Editing a nanobody against a Butyricimonas immunoglobulin domain-containing protein

Target, possibly a single domain of the protein: MKKKILFVLVLFFMLAGFDGESRIVEHNGVNLQERFSVDYEAPEIVEKPKVRVSESGNLITMEVRFKGNPAPSVTWYHNLREIIDNAGDRYTIRVFADDYGTITTVLEIENPGLEDDGFYKIRLKNKAGETTATIRLAFGEEV

Starting nanobody: EVQLVESGGGLVQAGGSLRLSCVASGIDISGDMMAWYRQPPGNERDWVATILGDLTSYADSVKGRFTVSRDNAKNTLYLQMNSLEPEDTATYYCWDDDHEIWGQGTLVTVSS

The two are predicted to dock like this:
Amino acid sequence: MKKKILFVLVLFFMLAGFDGESRIVEHNGVNLQERFSVDYEAPEIVEKPKVRVSESGNLITMEVRFKGNPAPSVTWYHNLREIIDNAGDRYTIRVFADDYGTITTVLEIENPGLEDDGFYKIRLKNKAGETTATIRLAFGEEV
Amino acid sequence: EVQLVESGGGLVQAGGSLRLSCVASGIDISGDMMAWYRQPPGNERDWVATILGDLTSYADSVKGRFTVSRDNAKNTLYLQMNSLEPEDTATYYCWDDDHEIWGQGTLVTVSS
């Protein structure tokens, strides 16, 4: 039995914070952080997450583009359970960067079915902070 | 003080029902992504159900038997558990993903 994905609800929630041991110290009107040339940046999602369903319905991709320094770690969750990169899973996670420091992560779901219904969360984290986004993938009735 | 407090656990016969409550204080859970987890004796904590706004999702093992809901006016998350089985025996925990806090848990024991 083949189930079509008829709508995708994207809930975008950003939790930005200072989550690390970094300090910014100001002395005599001079920002000492700038003098050390350490330019830490908390993760920032730079455009709305994109979800695509292939024409055949056999592949779903979820794409998130972001910046951050140091390069943020990427963790994907399905229903708040970490997606672990194990052999035999239909989920593939890719991470790559362009020449301008924008980083892209993609979650690919092959042959999606009812077991893939749910909430997909990405967590982006570095020493300067973290941010998240959540995508609701729902298997609905035919439009 | 910020906390989540679960209640409603207890001993119930197979086929019975229980309703768990998770009352939040010190935070407003309206609109938060929240979940129920359970930890069977001697096992790891397992995901049960998630709610975000009006949207819900369930683990396969509980789908059709359990219902998660939220009452924003009472600042309370609920888990209605029907058709309970001995395999549902666990300590049930409430999780607020936005605030990253756990409740203390409530024990549910299902006897045959």
């Amino acid at each position: 039995m083949k189930k079509k994905i008829l709508f995708v609800l994207v809930l975008f929630f950003m939790l930005a914070g200072f989550d690390g041991e970094s300090r910014i110290v100001e002395h005599n009107g001079v920002n000492l952080q700038e003098r050390f040339s350490v330019d830490y940046e908390a993760p920032e999602i730079v455009e709305k997450p994109k979800v695509r369903v292939s024409e055949s319905g056999n592949l779903i991709t979820m794409e998130v583009r972001f910046k951050g320094n140091p390069a943020p770690s990427v963790t994907w969750y399905h229903n708040l359970r970490e997606i672990i990169d194990n052999a035999g899973d239909r989920y593939t996670i890719r991470v790559f960067a362009d020449d301008y420091g924008t980083i892209t992560t993609v979650l690919e779901i092959e042959n999606p079915g009812l077991e893939d219904d749910g909430f997909y969360k990405i967590r982006l984290k570095n020493k300067a902070g973290e941010t998240t986004a959540t995508i609701r993938l729902a298997f609905g009735e035919e439009v | 003080e910020v906390q989540l407090v679960e209640s409603g656990g207890g001993l119930v016969q197979a086929g019975g029902s229980l309703r768990l409550s998770c009352v939040a204080s010190g935070i407003d859970i309206s609109g938060d992504m929240m979940a129920w987890y359970r930890q069977p004796p001697g096992n790891e904590r397992d995901w049960v159900a998630t709610i975000l706004g009006d949207l819900t999702s369930y683990a396969d093992s509980v789908k059709g038997r359990f219902t998660v809901s939220r009452d924003n006016a009472k600042n309370t998350l609920y888990l209605q558990m029907n058709s309970l089985e001995p395999e549902d025996t666990a300590t049930y925990y409430c999780w607020d993903d936005d605030h990253e806090i756990w409740g203390q848990g409530t024990l549910v024991t299902v006897s045959s």

The site combines target strands carrying Leu9, Leu11, Phe119, Lys121, Arg123 and Arg136 with a loop carrying Asn79 and Leu80. The binder, numbered sequentially rather than by an antibody scheme, meets it with all three CDRs and some framework. All structures and effects here come from computation, not experiment.

1. With methionine 33 changed to leucine and serine 57 to glutamate, would the binder hold more firmly? No, predicted binding is far weaker. Met33 in CDR1 originally rests against the target's Leu80, Phe119 and Thr134, while Ser57 in CDR2 hydrogen-bonds to Asn79 and touches Phe119. The variant has no reliable pose, and either edit could be responsible.

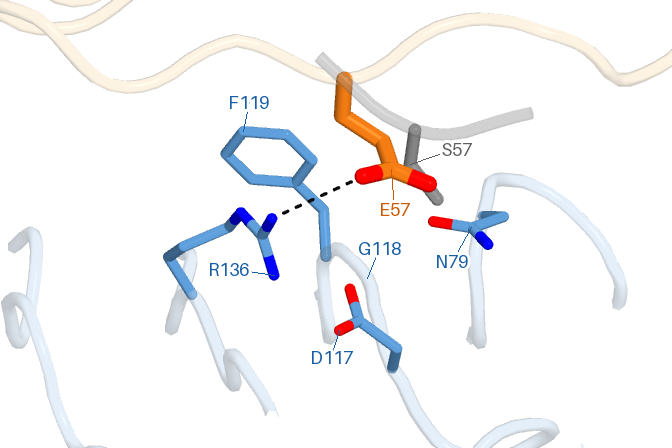
Serine 57 to glutamate near target Asn79 and Phe119, with the old side chain gray, the new one orange and target residues blue. Throughout, dashed lines are the polar contacts of just the one model drawn; only those that persist from model to model count as bonds in the text.

2. What happens if aspartate 97 goes to tyrosine and aspartate 98 to leucine, both in CDR3? Predicted binding decreases. Asp97 lies against the target's Leu80 and forms a salt bridge with Lys121, whereas Asp98 only grazes Leu15. Losing that charge pair is a plausible cause, but the edits come together and the variant cannot be placed with confidence.

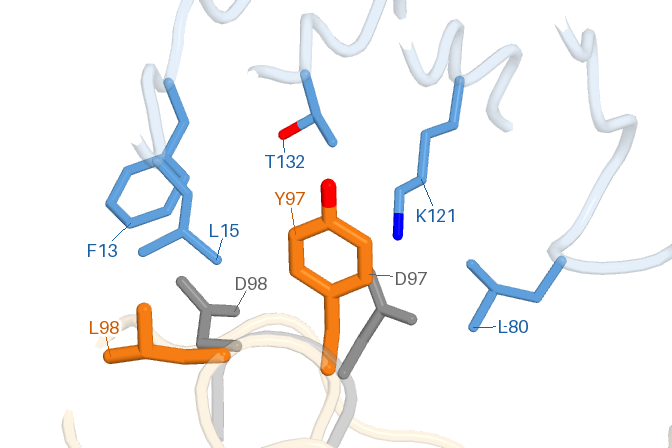
Aspartate 97 to tyrosine and aspartate 98 to leucine, overlaid on the earlier pose near target Leu15, Leu80 and Lys121.

3. Does changing leucine 55 to tyrosine and aspartate 98 to asparagine cost affinity? No, predicted affinity is preserved. In CDR2, Tyr55 covers the same target residues as leucine: Leu9, Leu11, Phe119 and Arg136. Asn98 still just brushes Leu15. The starting sequence remains the working design.

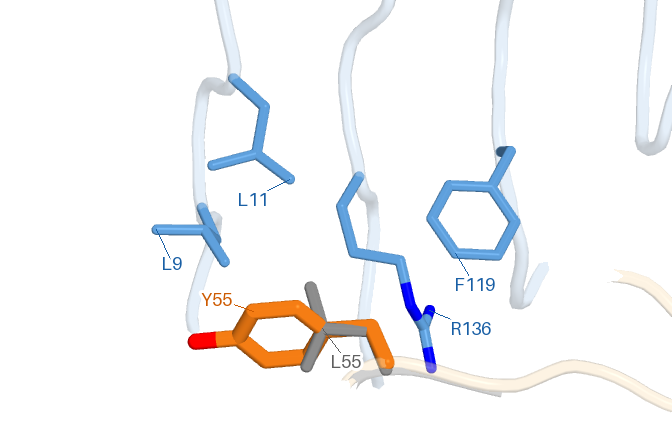
Leucine 55 to tyrosine beside target Leu9, Leu11, Phe119 and Arg136.

4. Is leucine 55 to glutamine a gain, a loss or neutral? A predicted gain, and it enters the working design. Gln55 stays against the target's Phe119 and Arg136 but leaves Leu9 and Leu11. An amide may suit an arginine neighbour better than leucine does, though these contacts alone do not explain the improvement.

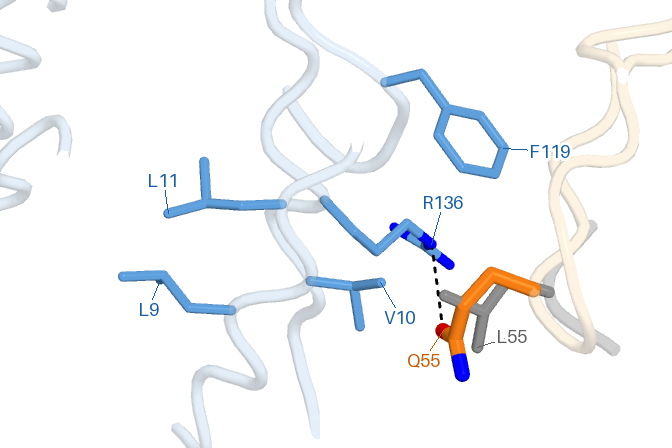
Leucine 55 to glutamine beside target Leu9, Leu11, Phe119 and Arg136.

5. Is it true that glutamine 55 to glutamate would impair recognition? True, the model has recognition suffering, so glutamine stays. Glu55 keeps the packing against the target's Phe119 and Arg136 and even adds a salt bridge to the arginine. Perhaps that does not repay the cost of stripping water from a charge beside a hydrophobic surface.

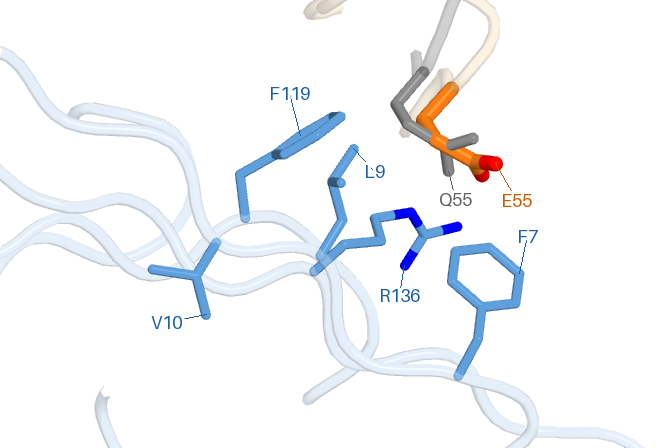
Glutamine 55 to glutamate near target Phe119 and Arg136.

6. Would threonine 56 to isoleucine with serine 57 to asparagine tighten the hold? No, the predicted hold is much looser. Beforehand, the backbone of Thr56 hydrogen-bonds to the target's Arg136, and Ser57 contacts Asn79 and Phe119. No dependable pose emerges afterwards, so the damage cannot be traced to either CDR2 edit.

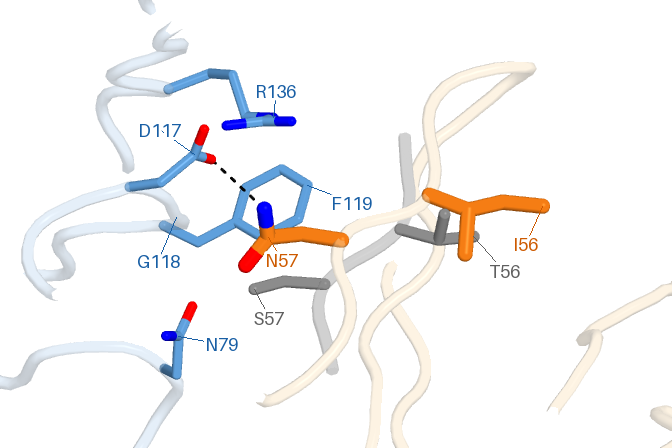
Threonine 56 to isoleucine and serine 57 to asparagine near target Asn79, Phe119 and Arg136.

7. What follows from glycine 53 to leucine with threonine 56 to serine? Predicted binding increases, and both edits are kept. Gly53 in CDR2 has no stable contact, while Leu53 lightly touches the target's Leu11. Ser56 retains the backbone hydrogen bond to Arg136. So small a difference leaves the gain largely unexplained.

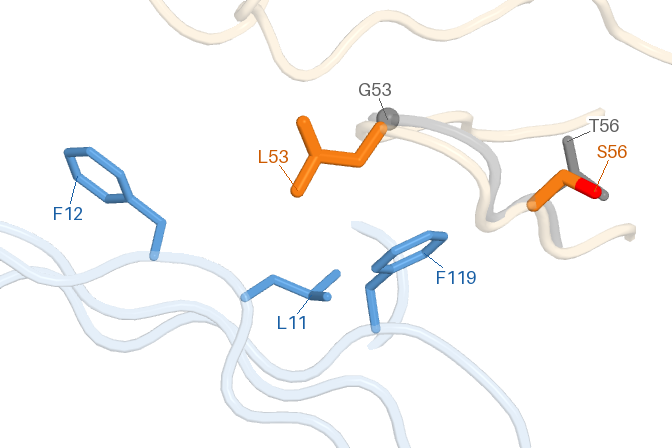
Glycine 53 to leucine and threonine 56 to serine near target Leu11, Phe12 and Phe119.

8. Does the threonine 50 to leucine variant lose affinity? No, it gains predicted affinity and becomes the working design. At the start of CDR2, threonine reaches only the target's Phe119, whereas leucine also reaches Asn79 and Leu80. The longer, nonpolar side chain probably fills the space between the target's strand and loop.

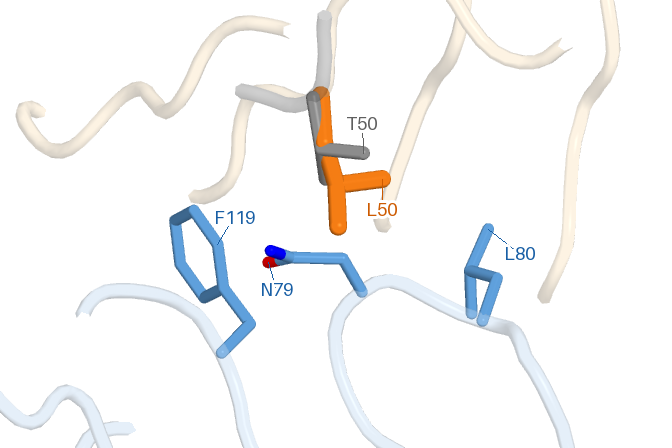
Threonine 50 to leucine beside target Asn79, Leu80 and Phe119.

9. Gain, loss or neutral for glutamine 55 to phenylalanine with glutamate 100 to lysine? A predicted loss. In the current model, Gln55 hydrogen-bonds to the target's Arg136 and also contacts Phe7, Leu9, Leu11 and Phe119. Phe55 retains only Leu9 and Phe119. In CDR3, Lys100 gives up glutamate's salt bridge with Arg123 and finds no lasting partner. The binder's Leu52 picks up Phe13, evidently too little to compensate. Either edit may be to blame.

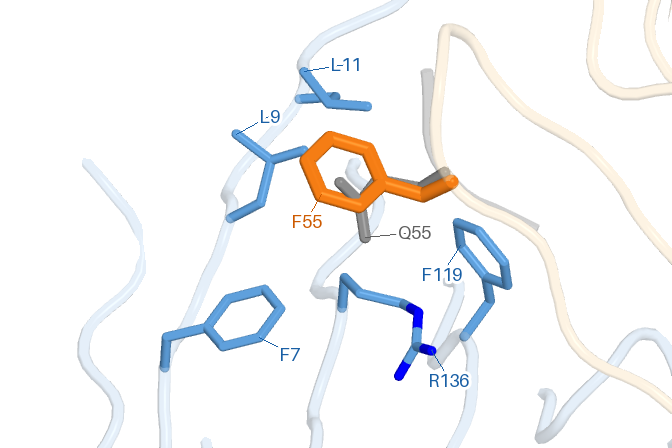
Glutamine 55 to phenylalanine near target Leu9, Phe119 and Arg136.

10. Is it true that leucine 53 to tyrosine with serine 57 to valine would harm recognition? Not true; modelled recognition improves, and both edits carry forward. Tyr53 only skims the target's Leu11 and Phe13. Ser57 by now touches just Phe119, while Val57 fits against Gly118, Phe119 and Arg136. In the binder's framework, Tyr37 gains packing on Leu80, Asp46 a salt bridge with Arg81, and Trp47 a hydrogen bond to the Asn79 backbone, although Met33 leaves Leu80 and Thr134. Valine looks the likelier contributor, but this variant cannot separate the two.

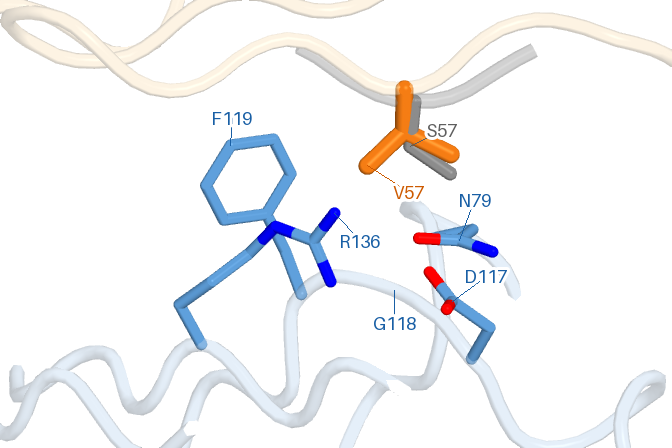
Serine 57 to valine beside target Gly118, Phe119 and Arg136.

11. Would serine 56 to lysine give a firmer grip? No, the predicted grip is about as firm as before, and serine stays. At this stage either side chain makes only glancing contact with the target's Phe119 and Arg136, which may explain the tolerance. The binder's Val57 loses its Arg136 contact without evident cost.

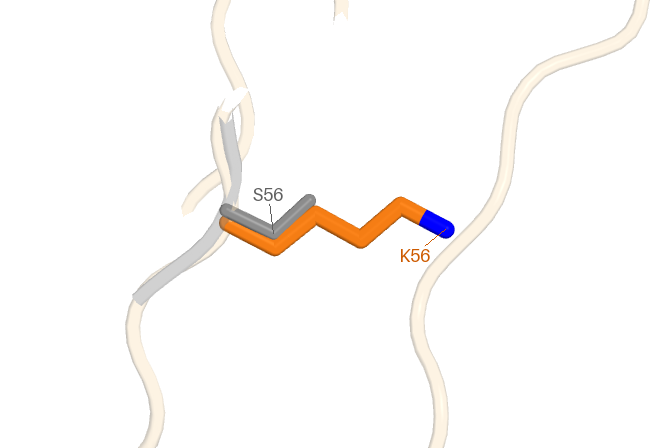
Serine 56 to lysine, with no target residue near enough to draw.

12. What does valine 57 to phenylalanine do to binding? Predicted binding drops sharply. The ring keeps the target's Gly118 and Phe119 and adds Asn79 and Asp117, but leaves Arg136. Elsewhere, the binder's Asp46 loses its salt bridge, Leu52 leaves Thr134, and Glu100 comes near the like-charged Glu130. Met33 regains Leu80, and Tyr37 swaps packing there for a backbone hydrogen bond. The ring's bulk seems to push the binder into a poorer position.

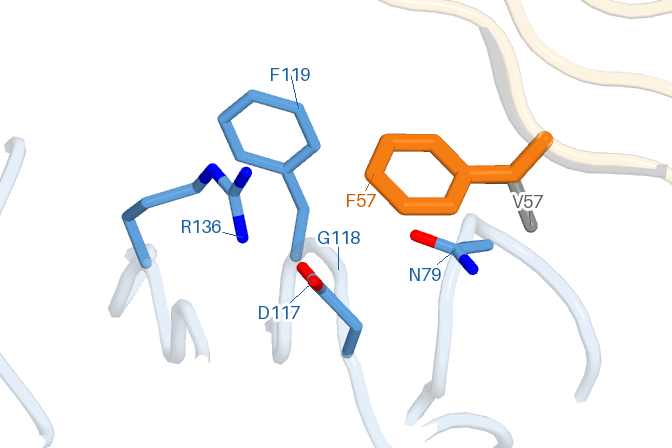
Valine 57 to phenylalanine near target Asn79, Asp117 and Phe119, with the old binder overlaid on the new pose.

13. Is affinity lost with glycine 31 to histidine and glutamate 100 to isoleucine? No, computed affinity holds, and the working design is unchanged. Position 31 in CDR1 makes no steady contact either way. Ile100 trades the salt bridge with the target's Arg123 for a faint touch, while the binder's Met33 regains Leu80. That bridge therefore appears dispensable.

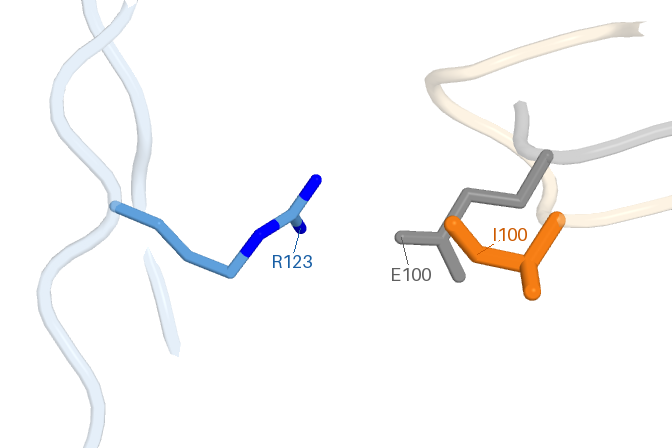
Glutamate 100 to isoleucine beside target Arg123.

14. Is glutamine 55 to leucine with valine 57 to threonine a gain, a loss or neutral? A large predicted loss. Leu55 packs against the target's Leu9, Phe119 and Arg136 as glutamine does, but cannot supply its hydrogen bond. Thr57, shaped like valine but polar, keeps Gly118 and Phe119 and loses Arg136. Both edits reduce contact with that arginine, and their shares are unknown.

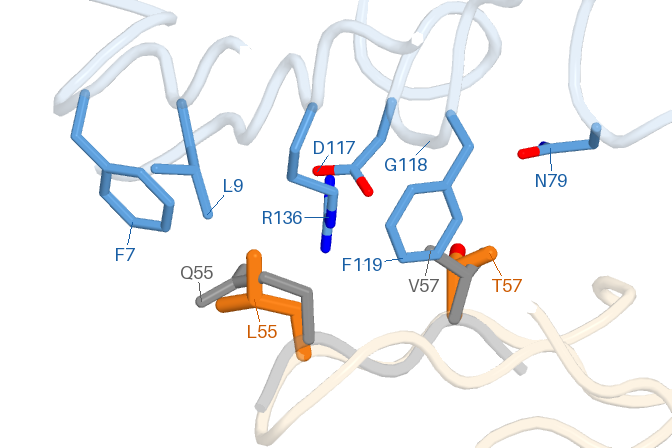
Glutamine 55 to leucine and valine 57 to threonine near target Leu9, Phe119 and Arg136.

15. Is it true that valine 57 to asparagine would impair recognition? True, predicted recognition declines. Asn57 stays on the target's Gly118 and Phe119 and hydrogen-bonds to the Asp117 backbone, but leaves Arg136. The binder's Met33 regains Leu80, while the framework contacts that arrived with Tyr53 and Val57 disappear. The new hydrogen bond apparently cannot make up for them.

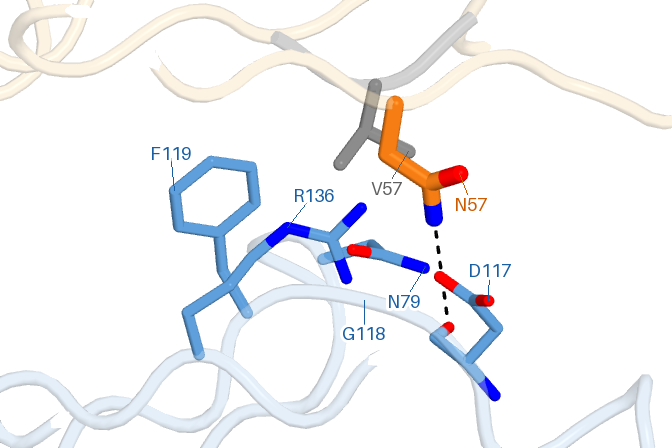
Valine 57 to asparagine near target Asp117, Gly118, Phe119 and Arg136.

The best design overall is variant 10, carrying Leu50, Tyr53, Gln55, Ser56 and Val57. It has a confidently modelled interface and is predicted to bind far better than the start.

Final sequence: EVQLVESGGGLVQAGGSLRLSCVASGIDISGDMMAWYRQPPGNERDWVALILYDQSVYADSVKGRFTVSRDNAKNTLYLQMNSLEPEDTATYYCWDDDHEIWGQGTLVTVSS

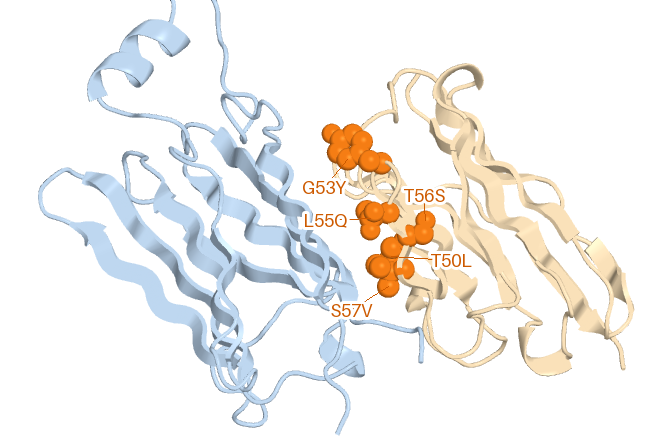
The final complex, with the target pale blue, the binder pale orange and side chains changed from the start as orange spheres.

The predictions favor a binder that surrounds the target's Phe119, here with Met33, Leu50, Leu52, Gln55 and Val57. Position 50 benefits from a nonpolar side chain long enough to reach the Asn79–Leu80 loop. Position 55 does best with a neutral amide that can hydrogen-bond to Arg136, and position 57 with a compact hydrophobe. The binder's Tyr37, Asp46 and Trp47 hold the target loop from Asn79 to Arg81, and Asp97 seems worth keeping opposite Lys121. Binder positions 31, 56, 98 and 100 tolerate at least some substitutions. The models argue against glutamate at 55, against phenylalanine or asparagine replacing Val57, and against assuming that an added salt bridge or hydrogen bond means a better design.